Nanobody design against a Falkowbacteria endonuclease

The target is an endonuclease from Candidatus Falkowbacteria, possibly just one domain of it.

Target sequence: MTERQNLGQRGEMLAKKYLQKNNYKIIATNYRIKRQEIDIIAKYKAKIIFVEVKTRVISVASQEENPLTARQTNNLKLAALSYCHENKISLETVQLDLIIILADTKKNLAELKHYRDIF

Starting nanobody, numbered sequentially along the chain: QVQLQESGGGLVQAGGSLRLSCAASGTDFSEKILGWYRQAPGKEREFVAAIISSGRAVYADSVKGRFTISRDNAKNTVYLQMNSLKPEDTAVYYCAVLNYGGDDDDDYDYWGQGTQVTVSS

In silico complex, binder last:
């Protein structure tokens, strides 16, 4: 397992724990539907929340990286549509969220940003 | 067996409108996810819009508010109404049946032959 893969798994773990602490019910993690993958599916109040998790390492030249490309965003929209179709739920009950984990691997610290309803 | 045929493309001035149609044979659209994709010369095919059986749709940010996908299950046809066209919308437009759920493996995605849309300034 590469360092990047290990960091991503830890970021997804942190995101999951954050969601659980904030009263989200985790329905699935790393959910595959055809050629798409949703990092976390959770329930919150009357909504199904599709969560993409991005983990970044903090550096001196810390960045203004675009967290999602248009292709990645469109893939998430298709995955949400596909999930709704397969499970016969209304798309109005679905929300797409982004969680960014900013990791300081030197200090063994992480900061979490949760962007709600990004589509 | 599944065949998709697009129509309605053409040359239009910026700010104009076109309506694309895609008729299917060999499959029933009624329970399928239908989509439109486009490909400009030298670029990868990109997502435009998709619609599920209930009539709900999702759109690429670049076309949201200008394009509308719709379906007529009785005619086994999907449409793309394109308004406020821009030169960057110039592409070959493909309709698609996005088959996933149910079956486990194969490429269920079916594509049309494409229809050219050219938007001049």
């Amino acid at each position: 397992m590469t360092e990047r893969q290990n960091l991503g798994q830890r970021g997804e773990m942190l995101a999951k724990k954050y969601l659980q602490k904030n009263n989200y019910k985790i329905i699935a993690t790393n959910y595959r539907i055809k050629r798409q993958e949703i990092d976390i599916i959770a329930k919150y109040k009357a909504k199904i929340i599709f969560v993409e998790v991005k983990t970044r390492v903090i550096s001196v030249a810390s960045q203004e990286e675009n967290p999602l490309t248009a292709r990645q965003t469109n893939n998430l929209k298709l995955a949400a549509l596909s999930y709704c179709h397969e499970n016969k739920i209304s798309l109005e009950t679905v929300q797409l969220d982004l969680i960014i984990i900013l990791a300081d691997t030197k200090k063994n610290l992480a900061e979490l940003k949760h962007y709600r309803d990004i589509f | 067996q599944v065949q998709l045929q697009e129509s309605g493309g053409g040359l239009v001035q910026a700010g104009g409108s076109l309506r694309l149609s895609c008729a299917a044979s060999g499959t029933d659209f009624s329970e399928k996810i239908l989509g439109w994709y486009r490909q400009a010369p030298g670029k990868e095919r990109e997502f435009v819009a998709a619609i599920i059986s209930s009539g709900r749709a999702v759109y690429a940010d670049s076309v949201k508010g200008r394009f509308t996908i719709s379906r007529d299950n009785a005619k086994n046809t999907v449409y793309l109404q394109m308004n406020s066209l821009k030169p960057e919308d110039t592409a070959v437009y493909y309709c698609a049946v996005l088959n996933y759920g149910g079956d486990d493996d194969d490429d269920y995605d079916y594509w049309g032959q494409g229809t050219q849309v050219t938007v001049s300034s």

All structures and effects here are computed predictions, and none has been confirmed by experiment.

1. The predicted effect of I33S/I52W on binding is detrimental. In the starting design, the binder's Ile33 (CDR1) rests against target Ser82 and His85, and its Ile52 (CDR2) against Leu81 and His85 on the same helix. The variant cannot be placed reliably. Serine may offer too little nonpolar surface, or tryptophan too much bulk.

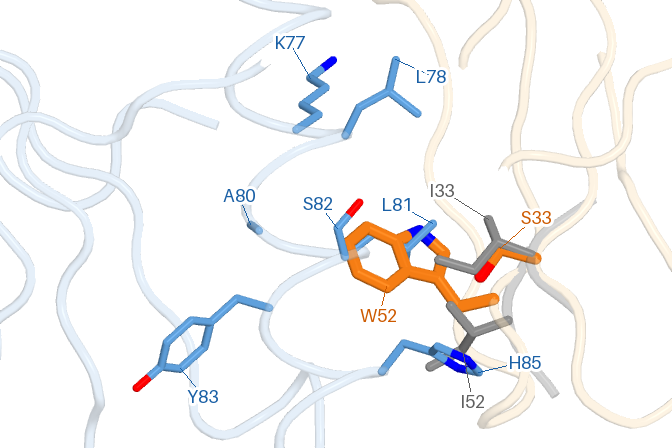
I33S/I52W overlaid on the earlier pose near target Leu81, Ser82 and His85, with old side chains gray, new ones orange and target residues blue. Throughout, dashed lines are the polar contacts of just the one model drawn; the text counts only contacts that most of the models share.

2. For K32D/Y108D, predicted affinity is lower than for the best design so far, and the binding mode becomes uncertain. The binder's Lys32 (CDR1) has no persistent contact and Tyr108 (CDR3) only grazes target Lys34, so the contacts do not explain the loss.

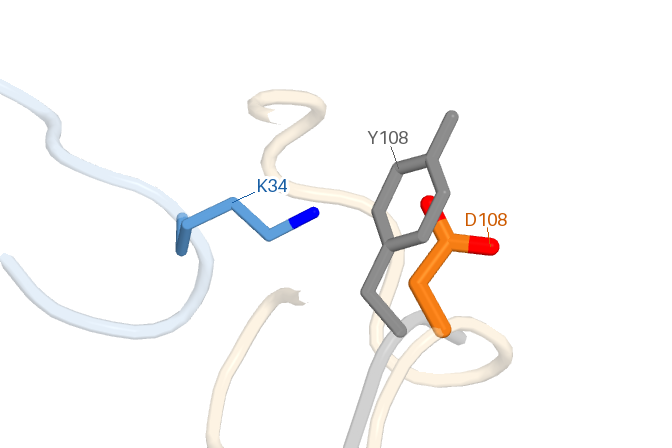
Y108D overlaid on the earlier pose beside target Lys34.

3. The S53T/R56M variant is predicted to bind much more strongly. In CDR2, Arg56's salt bridge to target Glu92 gives way to Met56 packing against Cys84, Ser90 and Leu91, while position 53 loses a faint contact with His85. The binder's Tyr100 leaves target Ile33 and Lys34 and hydrogen-bonds to His85, against which binder Ile33 stops packing. The largely nonpolar patch may suit an uncharged residue at 56, though neither mutation is tested alone. This becomes the best design so far.

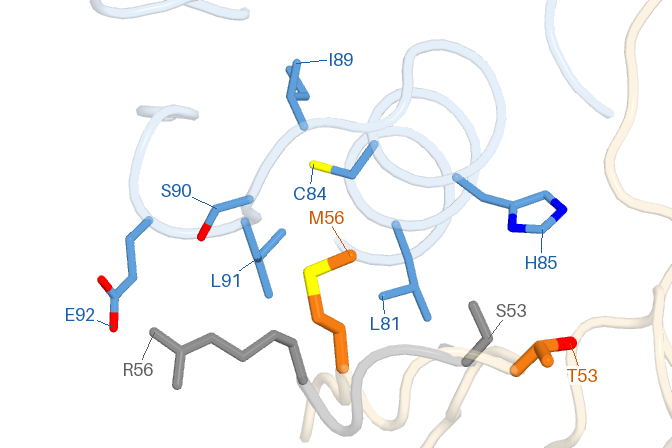
S53T/R56M with target Cys84, His85, Ser90, Leu91 and Glu92.

4. The effect of I33T/Y100N on modelled binding is strongly detrimental. Binder Ile33 lightly touches target Leu78, Leu81 and Ser82, whereas threonine reaches only Leu81. In CDR3, Asn100 still lies against target His85 but lacks tyrosine's hydrogen bond, and Asp109 loses a salt bridge to target Lys34. Either smaller side chain could be responsible.

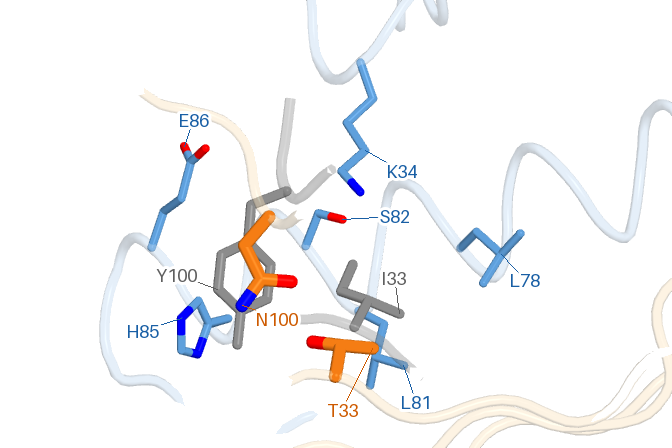
I33T/Y100N with target Leu78, Leu81, Ser82 and His85.

5. With I33R/N99S, computed affinity is far lower, and no dependable complex emerges. Asn99 in CDR3 only skims target Lys34. Arginine at binder position 33 would put a long, charged chain beside target Leu78 and Leu81, a plausible cause that this pair cannot isolate.

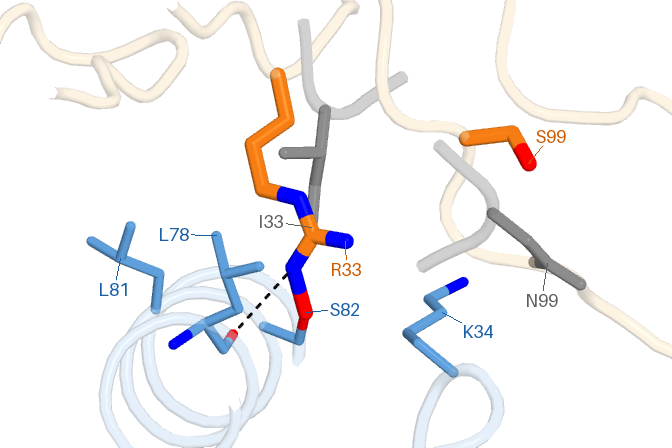
I33R/N99S with target Lys34, Leu78, Leu81 and Ser82.

6. The G101Y variant is expected to bind on par with the best design so far. Gly101 in CDR3 brushes target Ile33 and Lys34, and tyrosine brushes only Lys34. The ring apparently finds nothing to settle against, and glycine stays.

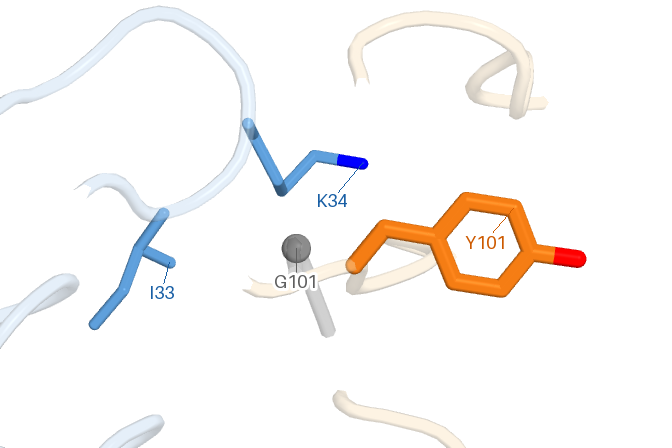
G101Y with target Ile33 and Lys34.

7. The predicted effect of I51L is strongly detrimental. Ile51 in CDR2 has only marginal contact with target Leu81, yet leucine leaves the complex poorly defined. The contacts do not account for this; the beta-branched isoleucine may help hold the binder's own strand in shape.

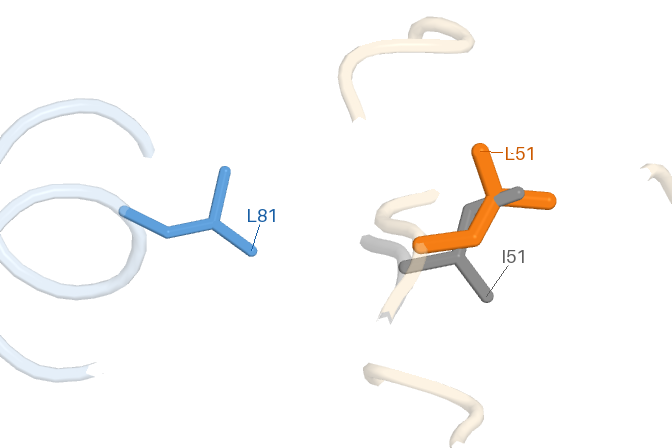
I51L beside target Leu81.

8. For Y59R, predicted affinity is similar. Both residues at this CDR2 position hydrogen-bond to target Lys77 through the backbone, which probably explains why the side chain matters little. Tyrosine is kept.

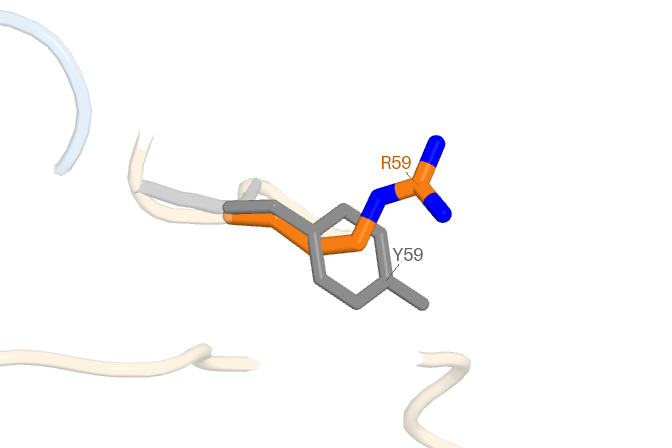
Y59R, with no target residue near enough to be drawn.

9. The M56S/N99D variant is predicted to bind more strongly. Binder Ser56 keeps methionine's contact with target Leu91 but not those with Cys84 and Ser90, and Asp99, like asparagine, only grazes Lys34. Elsewhere, binder Ile33 regains target His85, Ile52 reaches Cys84 and Asp107 packs against Lys34, while Tyr100 leaves His85 and Asp109 loses its salt bridge to Lys34. A smaller residue at 56 may let CDR2 sit closer to the helix, but the credit cannot be divided. Both mutations are carried forward.

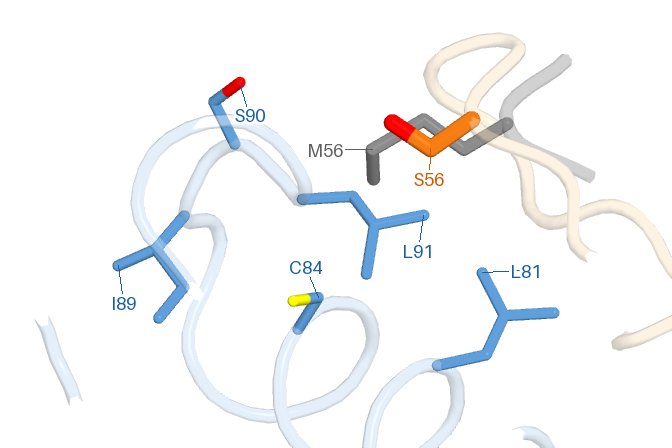
M56S with target Leu81, Cys84, Ser90 and Leu91.

10. The effect of D107P on predicted binding is neutral. Asp107 in CDR3 packs and forms a salt bridge with target Lys34, and makes a backbone hydrogen bond to Arg35. Proline retains no lasting contact, which suggests that these interactions contribute little. Aspartate remains.

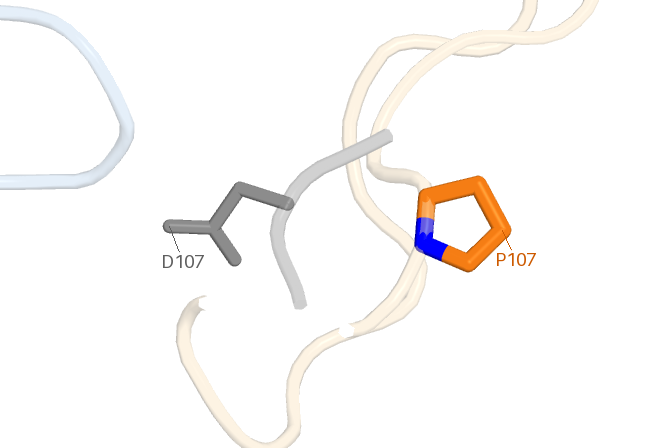
D107P with the old binder overlaid on the new pose and no target residue near enough to be drawn.

11. With I52W/D109Q, modelled affinity is far lower, and the binder's placement is unreliable. Binder Ile52 fits against target Leu81, Cys84 and His85, where tryptophan may be too large. Glutamine also removes the charge with which Asp109 in CDR3 pairs with target Arg35, so either mutation could be at fault.

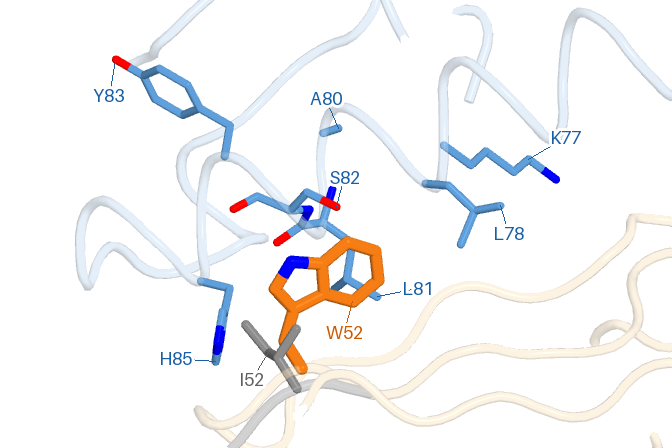
I52W overlaid on the earlier pose near target Leu81 and His85.

12. The T53N/D99M variant is expected to bind about as well as the best design so far, and is not adopted. Binder position 53 gives up a light touch on target His85, and Met99 skims Lys34 just as aspartate does. The negative charge at 99 therefore seems dispensable.

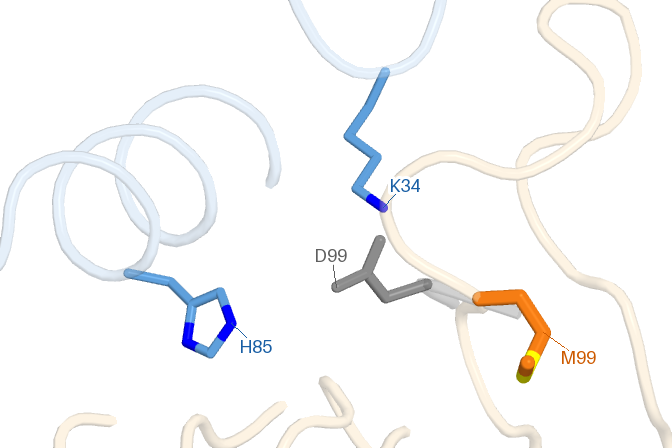
D99M with target Lys34 and His85.

13. The computed effect of V58E is strongly detrimental, and the model finds no convincing arrangement. Val58 in CDR2 packs against target Lys77 and Leu81. Although glutamate could in principle pair with the lysine, placing a charge against the leucine probably costs more than that would return.

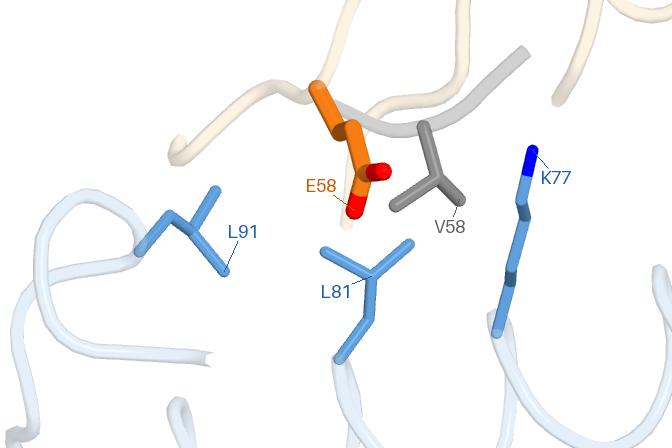
V58E with target Lys77, Leu81 and Leu91.

14. For E31S/D107S, predicted affinity is similar, and neither mutation is kept. The backbone hydrogen bonds from binder position 31 (CDR1) to target His85 and from 107 to Arg35 both survive. Ser107 gives up the packing and salt bridge with target Lys34, which again appear to be optional.

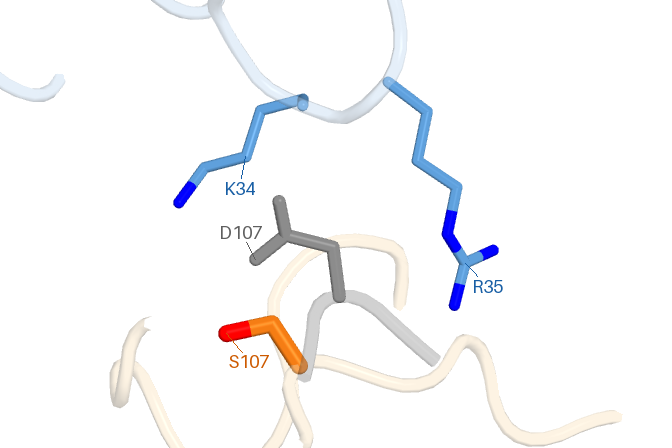
D107S with target Lys34 and Arg35.

15. The A50K variant is expected to bind much more weakly. Ala50 in CDR2 just reaches target Leu78 and Leu81, and with lysine the complex is no longer predicted with confidence. This spot probably has neither room nor a polar partner for a long, charged side chain.

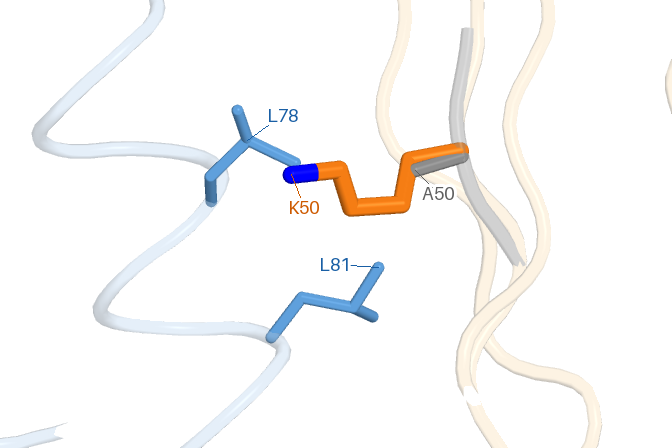
A50K overlaid on the earlier pose near target Leu78 and Leu81.

16. The predicted effect of I52Y/S56M is strongly detrimental, leaving no trustworthy binding mode. The binder's Ile52 sits against target Leu81, Cys84 and His85, and Ser56 against Leu91. Methionine at 56 was accommodated earlier, so suspicion falls on the tyrosine. Every aromatic tried at 52 accompanies a predicted loss, though always alongside another mutation.

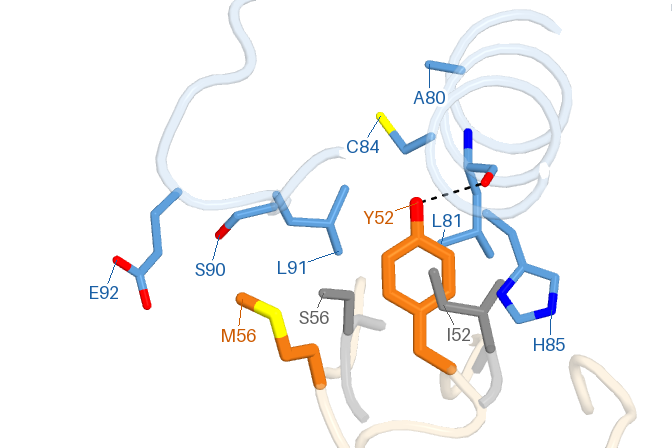
I52Y/S56M with target Leu81, Cys84, His85 and Leu91.

17. With D99Y, predicted affinity is higher. Where Asp99 only grazes target Lys34, tyrosine packs against both Lys34 and Arg35, and the binder's Asp107 shifts its packing from Lys34 to Arg35. A flat ring can lie along the hydrocarbon stems of these basic residues, which likely explains the gain. The mutation is kept.

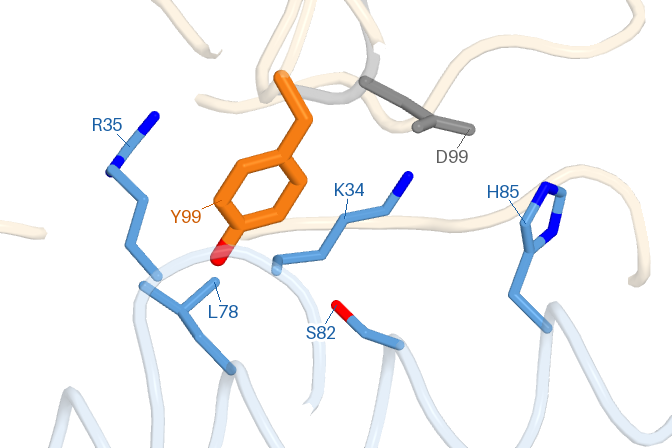
D99Y with target Lys34 and Arg35.

The best design overall is the one from trial 17. It carries S53T/R56S/N99Y relative to the start, has a confidently modelled interface and is predicted to bind far more strongly.

Final sequence: QVQLQESGGGLVQAGGSLRLSCAASGTDFSEKILGWYRQAPGKEREFVAAIITSGSAVYADSVKGRFTISRDNAKNTVYLQMNSLKPEDTAVYYCAVLYYGGDDDDDYDYWGQGTQVTVSS

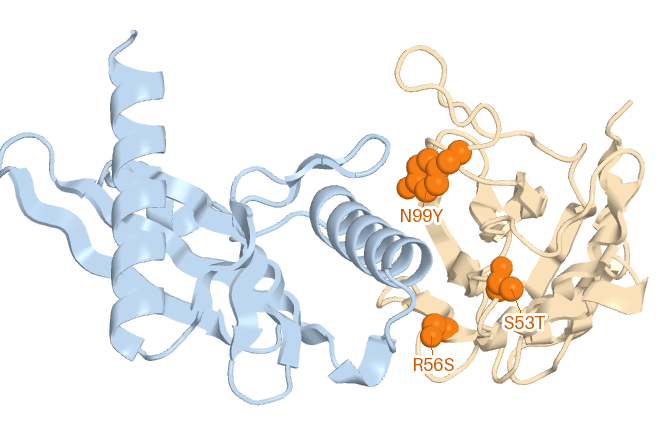
The final complex, with the target pale blue, the binder pale orange and side chains that differ from the start as orange spheres.

The predictions favor compact, nonpolar binder side chains along the target helix running from Lys77 to His85. Binder Ile33 covers target Ser82 and His85, Ile52 covers Leu81, Cys84 and His85, and Val58 covers Lys77 and Leu81, with framework Phe47 against Asn74 and Leu78. At binder position 56, next to target Leu91, the better designs carry an uncharged residue, serine in the best.

Around this core, the modelled salt bridges join acidic binder residues to basic target ones: Glu44 to Arg71, Asp61 to Lys77 and Asp109 to Arg35. None of these is tested in isolation. The target's Lys34 and Arg35 loop favors tyrosine packing from binder position 99. Binder positions 31, 59, 101 and 107 tolerate the substitutions tried.

The predictions argue against lysine at binder position 50, glutamate at 58 and even leucine at 51. On the weaker evidence of paired mutations, they also discourage aromatics at 52 and polar or charged replacements for the binder's Ile33.